Mutating a nanobody against a Pseudomonas DNA methylase

The target is a DNA methylase from Pseudomonas, or possibly one domain of it: MPPKHRPLPAWHKQRARELRTTATDAEVRLWYCLRSGRLGGLKFRRQHPLPPYILDFYCEAAKLAVELDGSQHGGEDDAARTLDLEREGIMVLRFWNDQALKETEAVLQEIYRVASERIALLTL

The starting nanobody, numbered sequentially along its chain: EVQLQASGGGLVQAGGSLRLSCAASRSLSDFLIMGWYRQAPGKQRELVASIFSDGSTIYPDSVKGRFAISRDNAENTVYLQMNSLKPEDTAVYYCNTLTKEIREFWGQGTQVTVSS

The predicted pose of the binder on its target:
């Protein structure tokens, strides 16, 4: 099973209906954990505009976008979005909505690990 | 409703140490994240240390290696051990919690003053 990258859309279909409400809850839960520098002093912005996109959460110091994903958003749009952001030097880290809801501490620890590594690399 | 009582601030010489305490009115098992923040005059409030429900901790670089957050579940208390204090650590220190229901609570501030 490939870790951290998006499978083909068919594998998401059984979860589309159950995740529609949880997308809002997951975003709110993760934002409250990230806001006000709560995660190691990292400054995240919510719904950060980077035309033509709006990023779920963005840390400028790490050039890191964190995005929550549901089964109705899979496939080619995510791949094109990732490539465009990488062209701008922005790394994209994605989690499923139910990871953010059910494994919040693990999600936060991974965000902190990746952001810290990115900051160290970017300041060399 | 969560009540947080911060204490242990005071005046200390540079290079000295202080330990802050934050007593909670509920079991620490109810909290997802507890943390210490500080605010110096004319500056924004900033995180100093966090401790997660699994016991893992996070520190910003400005205090890493000098400050240590810990907890005592039996006493419902979170501590901040501050070592090698510098004048720039002078601030009002606040404890904070985010509950597992994503409700945020703040304690009253305790003044820490580090003289040169």
């Amino acid at each position: 099973m490939p870790p951290k990258h998006r499978p083909l859309p068919a594998w998401h279909k059984q979860r589309a209906r159950e995740l529609r409400t949880t997308a809002t809850d997951a975003e709110v839960r993760l934002w409250y954990c990230l806001r006000s520098g709560r995660l190691g002093g990292l400054k995240f912005r919510r719904q950060h505009p980077l035309p033509p996109y709006i990023l779920d959460f963005y840390c400028e110091a790490a050039k890191l976008a964190v995005e929550l994903d549901g089964s109705q958003h899979g496939g080619e749009d995510d791949a094109a979005r990732t490539l465009d952001l990488e062209r701008e030097g922005i790394m994209v880290l994605r989690f499923w909505n139910d990871q953010a809801l059910k494994e919040t501490e693990a999600v936060l620890q991974e965000i902190y690990r990746v952001a810290s590594e990115r900051i160290a690399l970017l300041t060399l | 409703e969560v009540q947080l009582q911060a204490s242990g601030g005071g005046l200390v010489q540079a290079g000295g140490s202080l330990r802050l305490s934050c007593a909670a009115s509920r079991s620490l098992s109810d909290f997802l994240i507890m943390g210490w923040y500080r605010q110096a005059p004319g500056k924004q409030r900033e995180l100093v240390a966090s401790i997660f429900s699994d016991g893992s901790t996070i520190y910003p670089d400005s205090v890493k290696g000098r400050f240590a957050i810990s907890r005592d579940n039996a006493e419902n208390t979170v501590y901040l051990q501050m070592n090698s204090l510098k004048p720039e650590d002078t601030a009002v220190y606040y404890c904070n919690t985010l509950t597992k229901e994503i409700r945020e609570f703040w304690g009253q501030g305790t003044q820490v003053t580090v003289s040169s």

All structures and binding effects here are computed rather than measured, so they may be mistaken.

Step 1. With L32I, in CDR1, the nanobody is expected to be a far weaker binder than the starting design, our first baseline. Its Leu32 rests against the target's Glu105, whereas the variant cannot be placed reliably on the target. Isoleucine branches closer to the backbone than leucine, but the contacts do not explain so large an effect. The baseline stays.

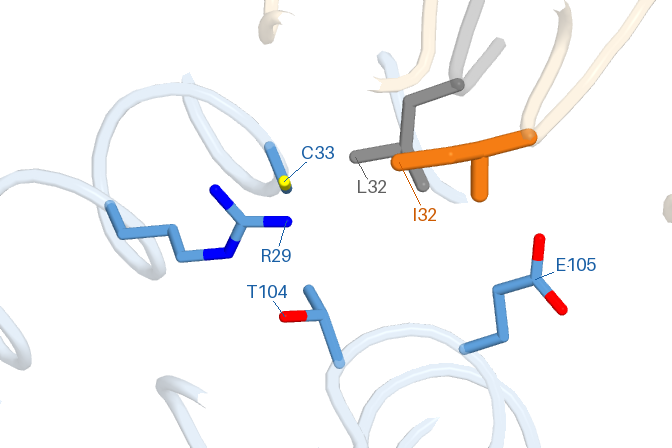
L32I near target Arg29, Cys33, Thr104 and Glu105, with the old side chain gray, the new one orange and target residues blue. In every panel, a dashed line is a polar contact in that particular model; the text goes by what most predictions agree on, which may be fewer bonds.

Step 2. D54G, in CDR2, is expected to give a stronger binder and becomes the baseline. The binder's Asp54 hydrogen-bonds to target Gln109, but also presses its negative charge against target Glu105. Glycine gives up the side-chain contacts and keeps the backbone hydrogen bond to Glu105, while binder Leu32 gains contact with target Thr104. Relief of charge repulsion probably outweighs the lost bond.

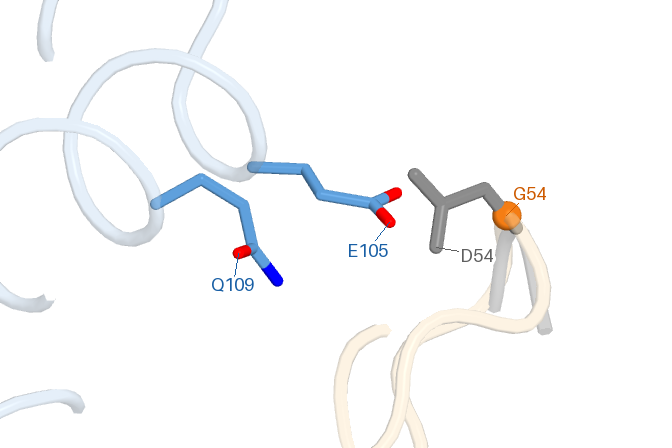
D54G beside target Glu105 and Gln109.

Step 3. R103E, in CDR3, leaves predicted binding about the same and is not kept. Neither arginine nor glutamate makes lasting contact with the target here, which is presumably why even a charge reversal matters little.

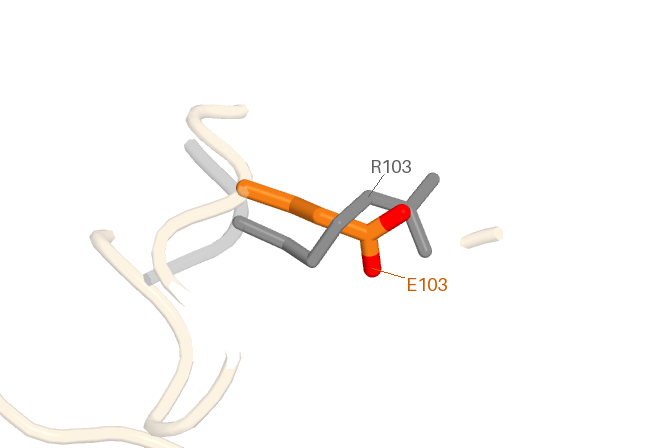
R103E, with no target residue close enough to be drawn.

Step 4. For S53R + G54Y, both in CDR2, a weaker binder is expected, so the baseline holds. Arg53, like the serine before it, only grazes target Glu105 and forms no salt bridge. Tyr54 retains the backbone hydrogen bond and adds packing against that glutamate. The contacts show no obvious cost, though two bulky side chains may suit this loop poorly.

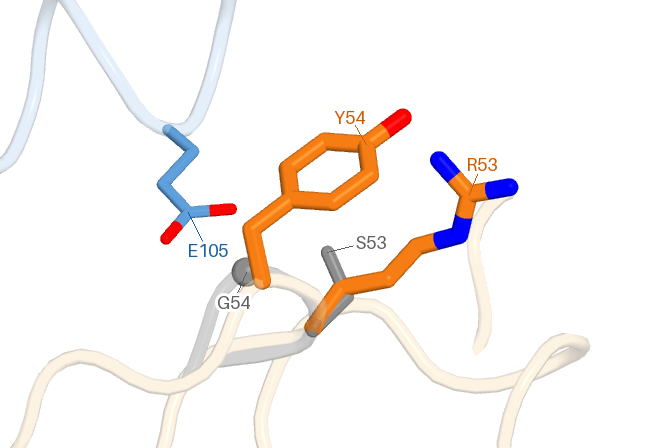
S53R + G54Y beside target Glu105.

Step 5. The combination I33L + S50I + F52Y + S53V is expected to be a far weaker binder and is dropped. In the baseline, Ile33 of CDR1 lies against target Cys33 and Arg38. In CDR2, Ser50 hydrogen-bonds to the backbone of target Arg38, and Phe52 covers target Glu105 and Leu108. The variant has no dependable binding geometry. Losing the Ser50 hydroxyl is a plausible cause, but four simultaneous mutations prevent assigning blame.

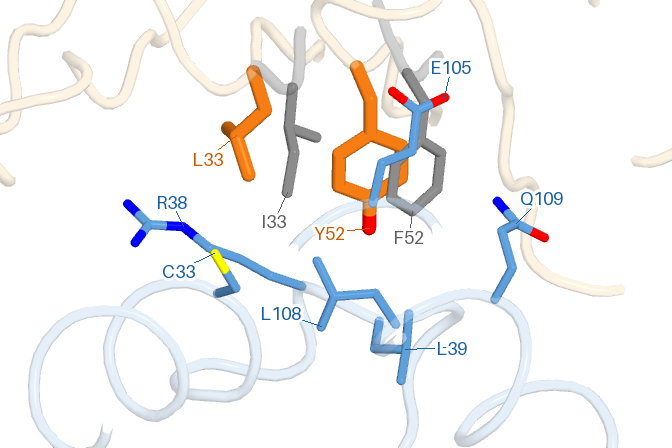
I33L and F52Y among target Cys33, Arg38, Glu105 and Leu108.

Step 6. F52L + T99S yields what is expected to be a stronger binder, and both mutations enter the baseline. Leu52 contacts the same target helix residues as phenylalanine, Glu105 and Leu108, and the binder's framework Leu47 gains contact with target Arg38. Position 99, in CDR3, has no stable contact either way. A smaller, more flexible hydrophobic group at 52 may let the surfaces settle together, although the two mutations are not separated.

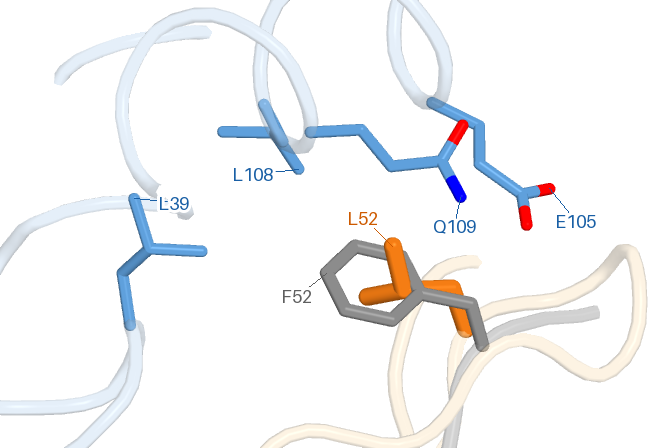
F52L near target Leu39, Glu105, Leu108 and Gln109.

Step 7. S50F + L52F is expected to make a weaker binder, and the baseline stands. Phe50 trades the hydrogen bond to target Arg38 for packing on Leu39 and Gly40, while Phe52 meets target Glu105 and Gln109 but misses Leu108. The nanobody shifts, gaining some contacts, including a hydrogen bond from its Tyr37 to the Arg38 backbone. However, its Ile33 leaves target Cys33 and Arg38, and its Leu47 leaves Arg38. The two rings seem too bulky for the previous fit.

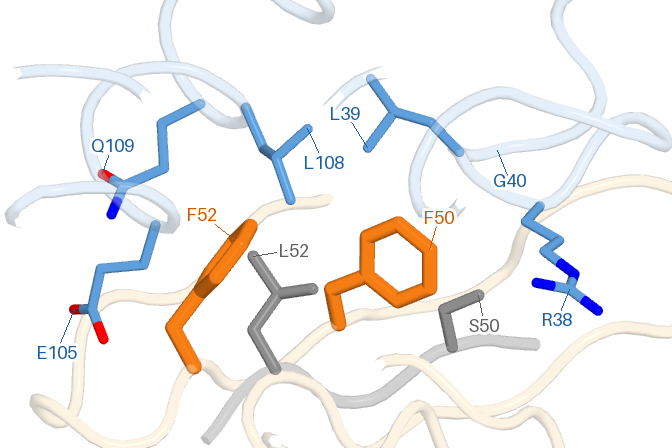
S50F + L52F near target Arg38, Leu39, Gly40, Glu105, Leu108 and Gln109.

Step 8. From I33E + S50Q + L98W + I102L, a far weaker binder is expected; none of these is kept. Baseline Leu98, in CDR3, nestles against target Tyr32, Cys33 and Arg38, and Ile102 against target Arg29 and Tyr32. No trustworthy complex emerges for the variant. A charge replacing hydrophobic Ile33, a longer side chain at 50 and a large ring at 98 could each disturb the fit around target Arg38.

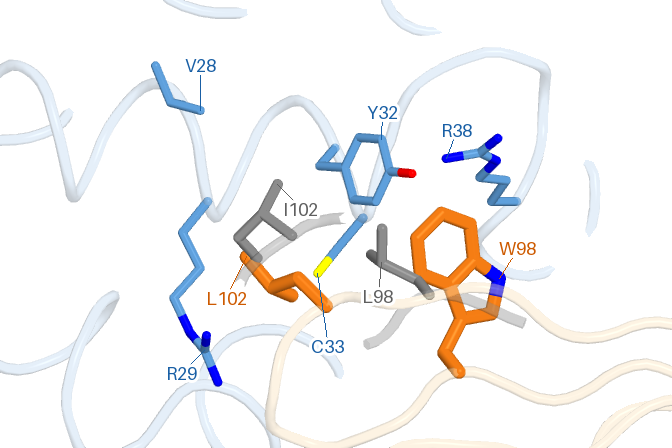
L98W and I102L near target Arg29, Tyr32, Cys33 and Arg38.

Step 9. L32A + S50R + G54T + I58D is expected to be a far weaker binder and is discarded. Its position on the target is uncertain, so we reason from the baseline. Alanine shortens the side chain touching target Thr104, arginine brings bulk and like charge toward target Arg38, and threonine restricts the backbone bonded to target Glu105. Aspartate puts a charge where Ile58 of CDR2 meets target Leu39 and Tyr112. Any of these might contribute.

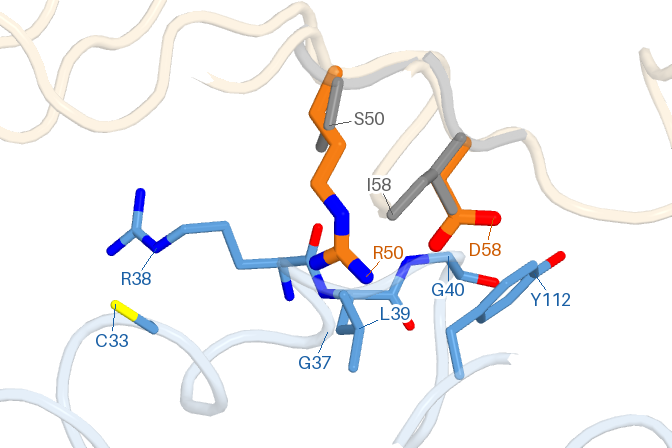
S50R and I58D, with the variant laid onto the earlier design's pose, near target Arg38, Leu39, Gly40 and Tyr112.

Step 10. With L32I + S53V + I58L + I102L, the design is expected to be a stronger binder and takes over as baseline. Position 32 moves from target Thr104 to Cys33. Leu58 preserves the packing on target Leu39 and Tyr112, and Leu102 adds target Val28 to Arg29 and Tyr32. Binder Leu47 now reaches target Gly37 and Gly41, and Ser50 gains a hydrogen bond to the target's Gly40 backbone. Val53 only brushes target Glu105, and the hydrogen bonds that Ser53 and Ser56 make to it in the preceding baseline disappear. Better overall packing may compensate, but no single mutation can take the credit. Compared with step 1, the result suggests that the effect of L32I depends on the surrounding sequence.

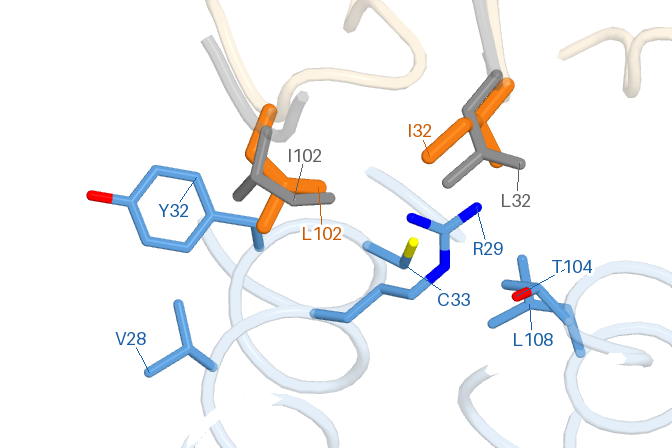
L32I and I102L near target Val28, Arg29, Tyr32, Cys33 and Thr104.

Step 11. L52P + G54A + S56T + L98V is expected to produce a far weaker binder, leaving the baseline in place. Pro52 contacts target Tyr112 instead of Glu105, Leu108 and Gln109, and Thr56 exchanges target Gln109 for a backbone hydrogen bond to Tyr112. Ala54 loses target Glu105, and Val98 retains only a faint contact with target Arg38. Binder Ile32 and Ile33 also lose their partners. CDR2 appears to slide along the helix, perhaps because proline reshapes the loop.

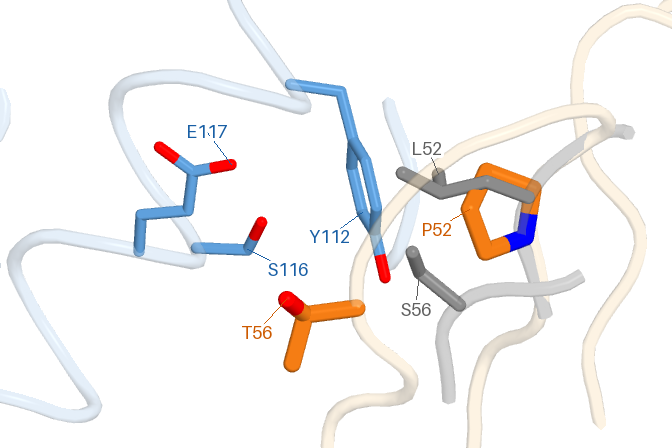
L52P and S56T, with the old binder laid onto the new pose, near target Tyr112, Ser116 and Glu117.

Step 12. S50T makes no real difference to expected binding and is not adopted. Threonine preserves both hydrogen bonds to the backbone of target Arg38 and Gly40, although binder Leu52 loses touch with target Gln109. The site apparently accepts an extra methyl group when the hydroxyl remains.

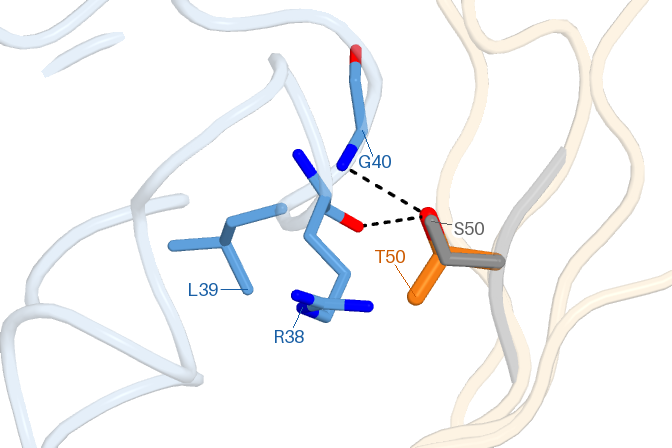
S50T beside target Arg38, Leu39 and Gly40.

Step 13. The variant S50T + G54S is expected to be about as strong a binder as the baseline, which stays. Thr50 keeps both hydrogen bonds. Ser54 adds a side-chain hydrogen bond to target Glu105, and the Val53 backbone adds another. Meanwhile, packing is lost between binder Leu52 and target Leu108, and between binder Ser56 and target Gln109. The gains and losses may cancel.

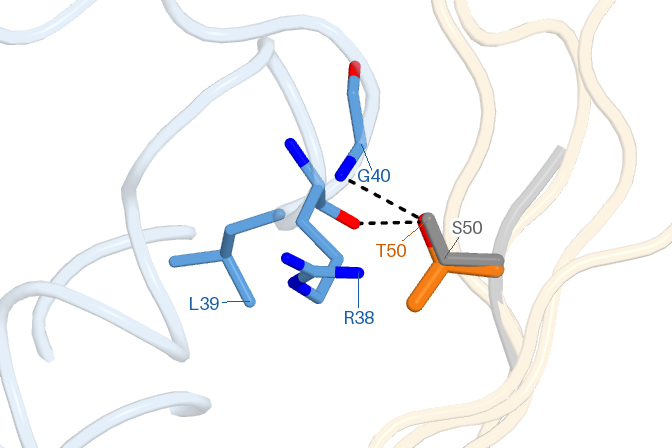
S50T beside the target loop residues Arg38, Leu39 and Gly40.

Step 14. A weaker binder is expected from I33F, so isoleucine stays. Phenylalanine still lies against target Arg38, and binder Ser56 gains a hydrogen bond to target Glu105. However, Ser50 loses its bond to target Gly40, and Leu52 its contact with target Gln109. The larger ring probably nudges neighboring contacts out of place.

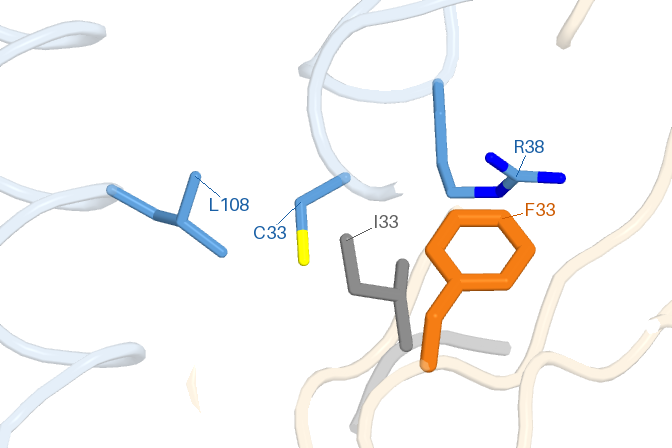
I33F near target Cys33, Arg38 and Leu108.

Step 15. After S56V, in CDR2, expected binding is essentially unchanged, and the baseline keeps serine. Valine cannot make serine's hydrogen bond to target Gln109 but still rests against it. That bond seems to contribute little, perhaps because water can replace it.

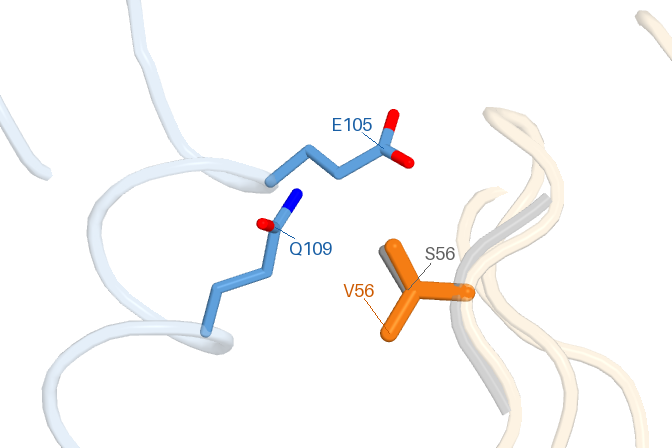
S56V near target Glu105 and Gln109.

Step 16. S50Y + L58V is expected to be a far weaker binder and is set aside. The variant has no convincing placement on the target. Tyrosine's hydroxyl probably sits too far out to reproduce the Ser50 bonds to target Arg38 and Gly40, and valine may be too short to span target Leu39 and Tyr112.

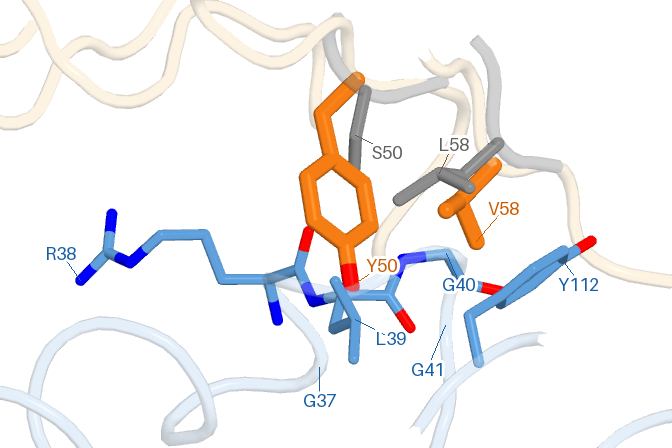
S50Y + L58V, with the variant laid onto the earlier design's pose, near target Arg38, Leu39, Gly40 and Tyr112.

Step 17. The CDR3 pair N96Y + L98I is expected to give a far weaker binder, and the baseline remains. Its Asn96 hydrogen-bonds to target Arg38, while Leu98 fits against that arginine and target Tyr32 and Cys33. The variant's binding arrangement is unresolved. Changing two neighbors of Arg38 at once may spoil the space that holds it.

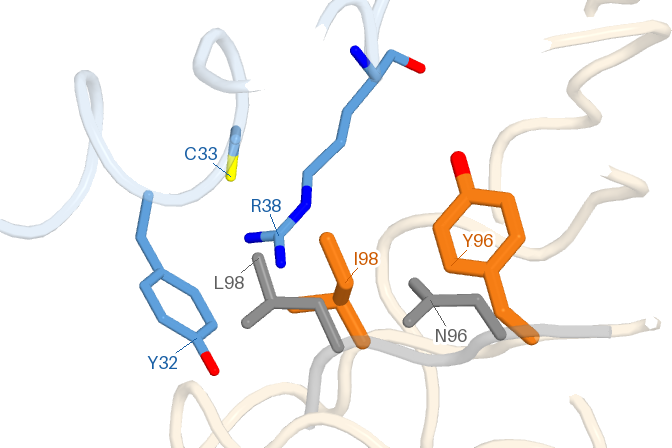
N96Y + L98I near target Tyr32, Cys33 and Arg38.

Step 18. For I33V + G54S + L58F + L98Y, the expectation is a far weaker binder, and it is not kept. No reliable complex is obtained. Since step 13 tolerates Ser54, suspicion falls on the other three: a shorter side chain against target Arg38, and rings replacing the leucines that meet target Leu39 and Tyr32.

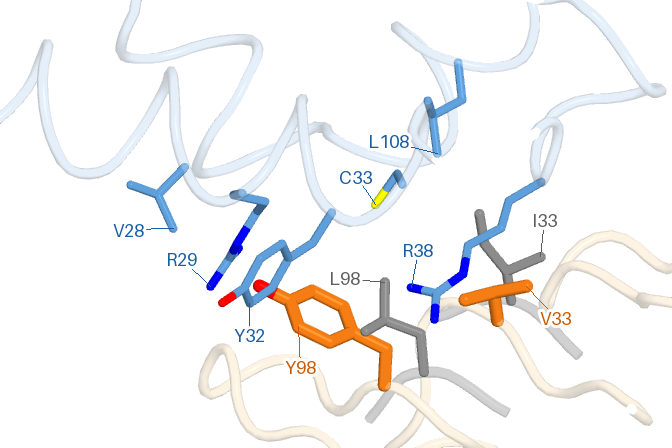
I33V and L98Y near target Tyr32, Cys33 and Arg38.

The best design overall is the baseline from step 10, carrying L32I + F52L + S53V + D54G + I58L + T99S + I102L. It is expected to be a far stronger binder than the starting nanobody, and its interface is predicted with confidence.

Its sequence is: EVQLQASGGGLVQAGGSLRLSCAASRSLSDFIIMGWYRQAPGKQRELVASILVGGSTLYPDSVKGRFAISRDNAENTVYLQMNSLKPEDTAVYYCNTLSKELREFWGQGTQVTVSS

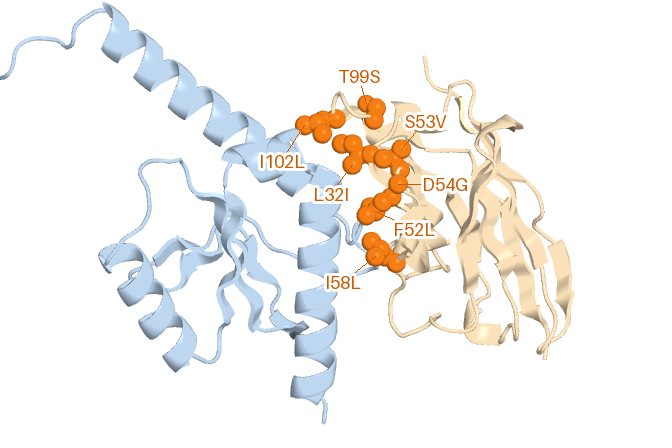
The whole final complex, with the target pale blue, the binder pale orange and side chains that differ from the start as orange spheres.

For this target, the predictions favor a binder that surrounds Arg38 and its loop. Binder Ile33, Leu47 and Leu98 pack against the arginine, Asn96 hydrogen-bonds to it, and Glu104 forms salt bridges with it and target Arg35. Binder position 50 suits a small hydroxyl side chain, serine or threonine, that bonds to the loop's backbone.

On the flanking helices, the predictions favor medium-sized aliphatic side chains: binder Ile32 on target Cys33, Leu102 on Val28, Arg29 and Tyr32, Leu52 on Glu105, Leu108 and Gln109, and Leu58 on Leu39 and Tyr112. Backbone hydrogen bonds from binder Gly54, Tyr59 and Lys100 reach target Glu105, Tyr112 and Arg29, respectively. Position 54 does best small and uncharged, while 56 and 103 tolerate the substitutions tried.

The predictions argue against a negative charge facing target Glu105 and an aromatic ring at binder position 33. Larger residues than threonine at 50 and replacements for Leu98 also look risky, though these appear only in combination with other mutations.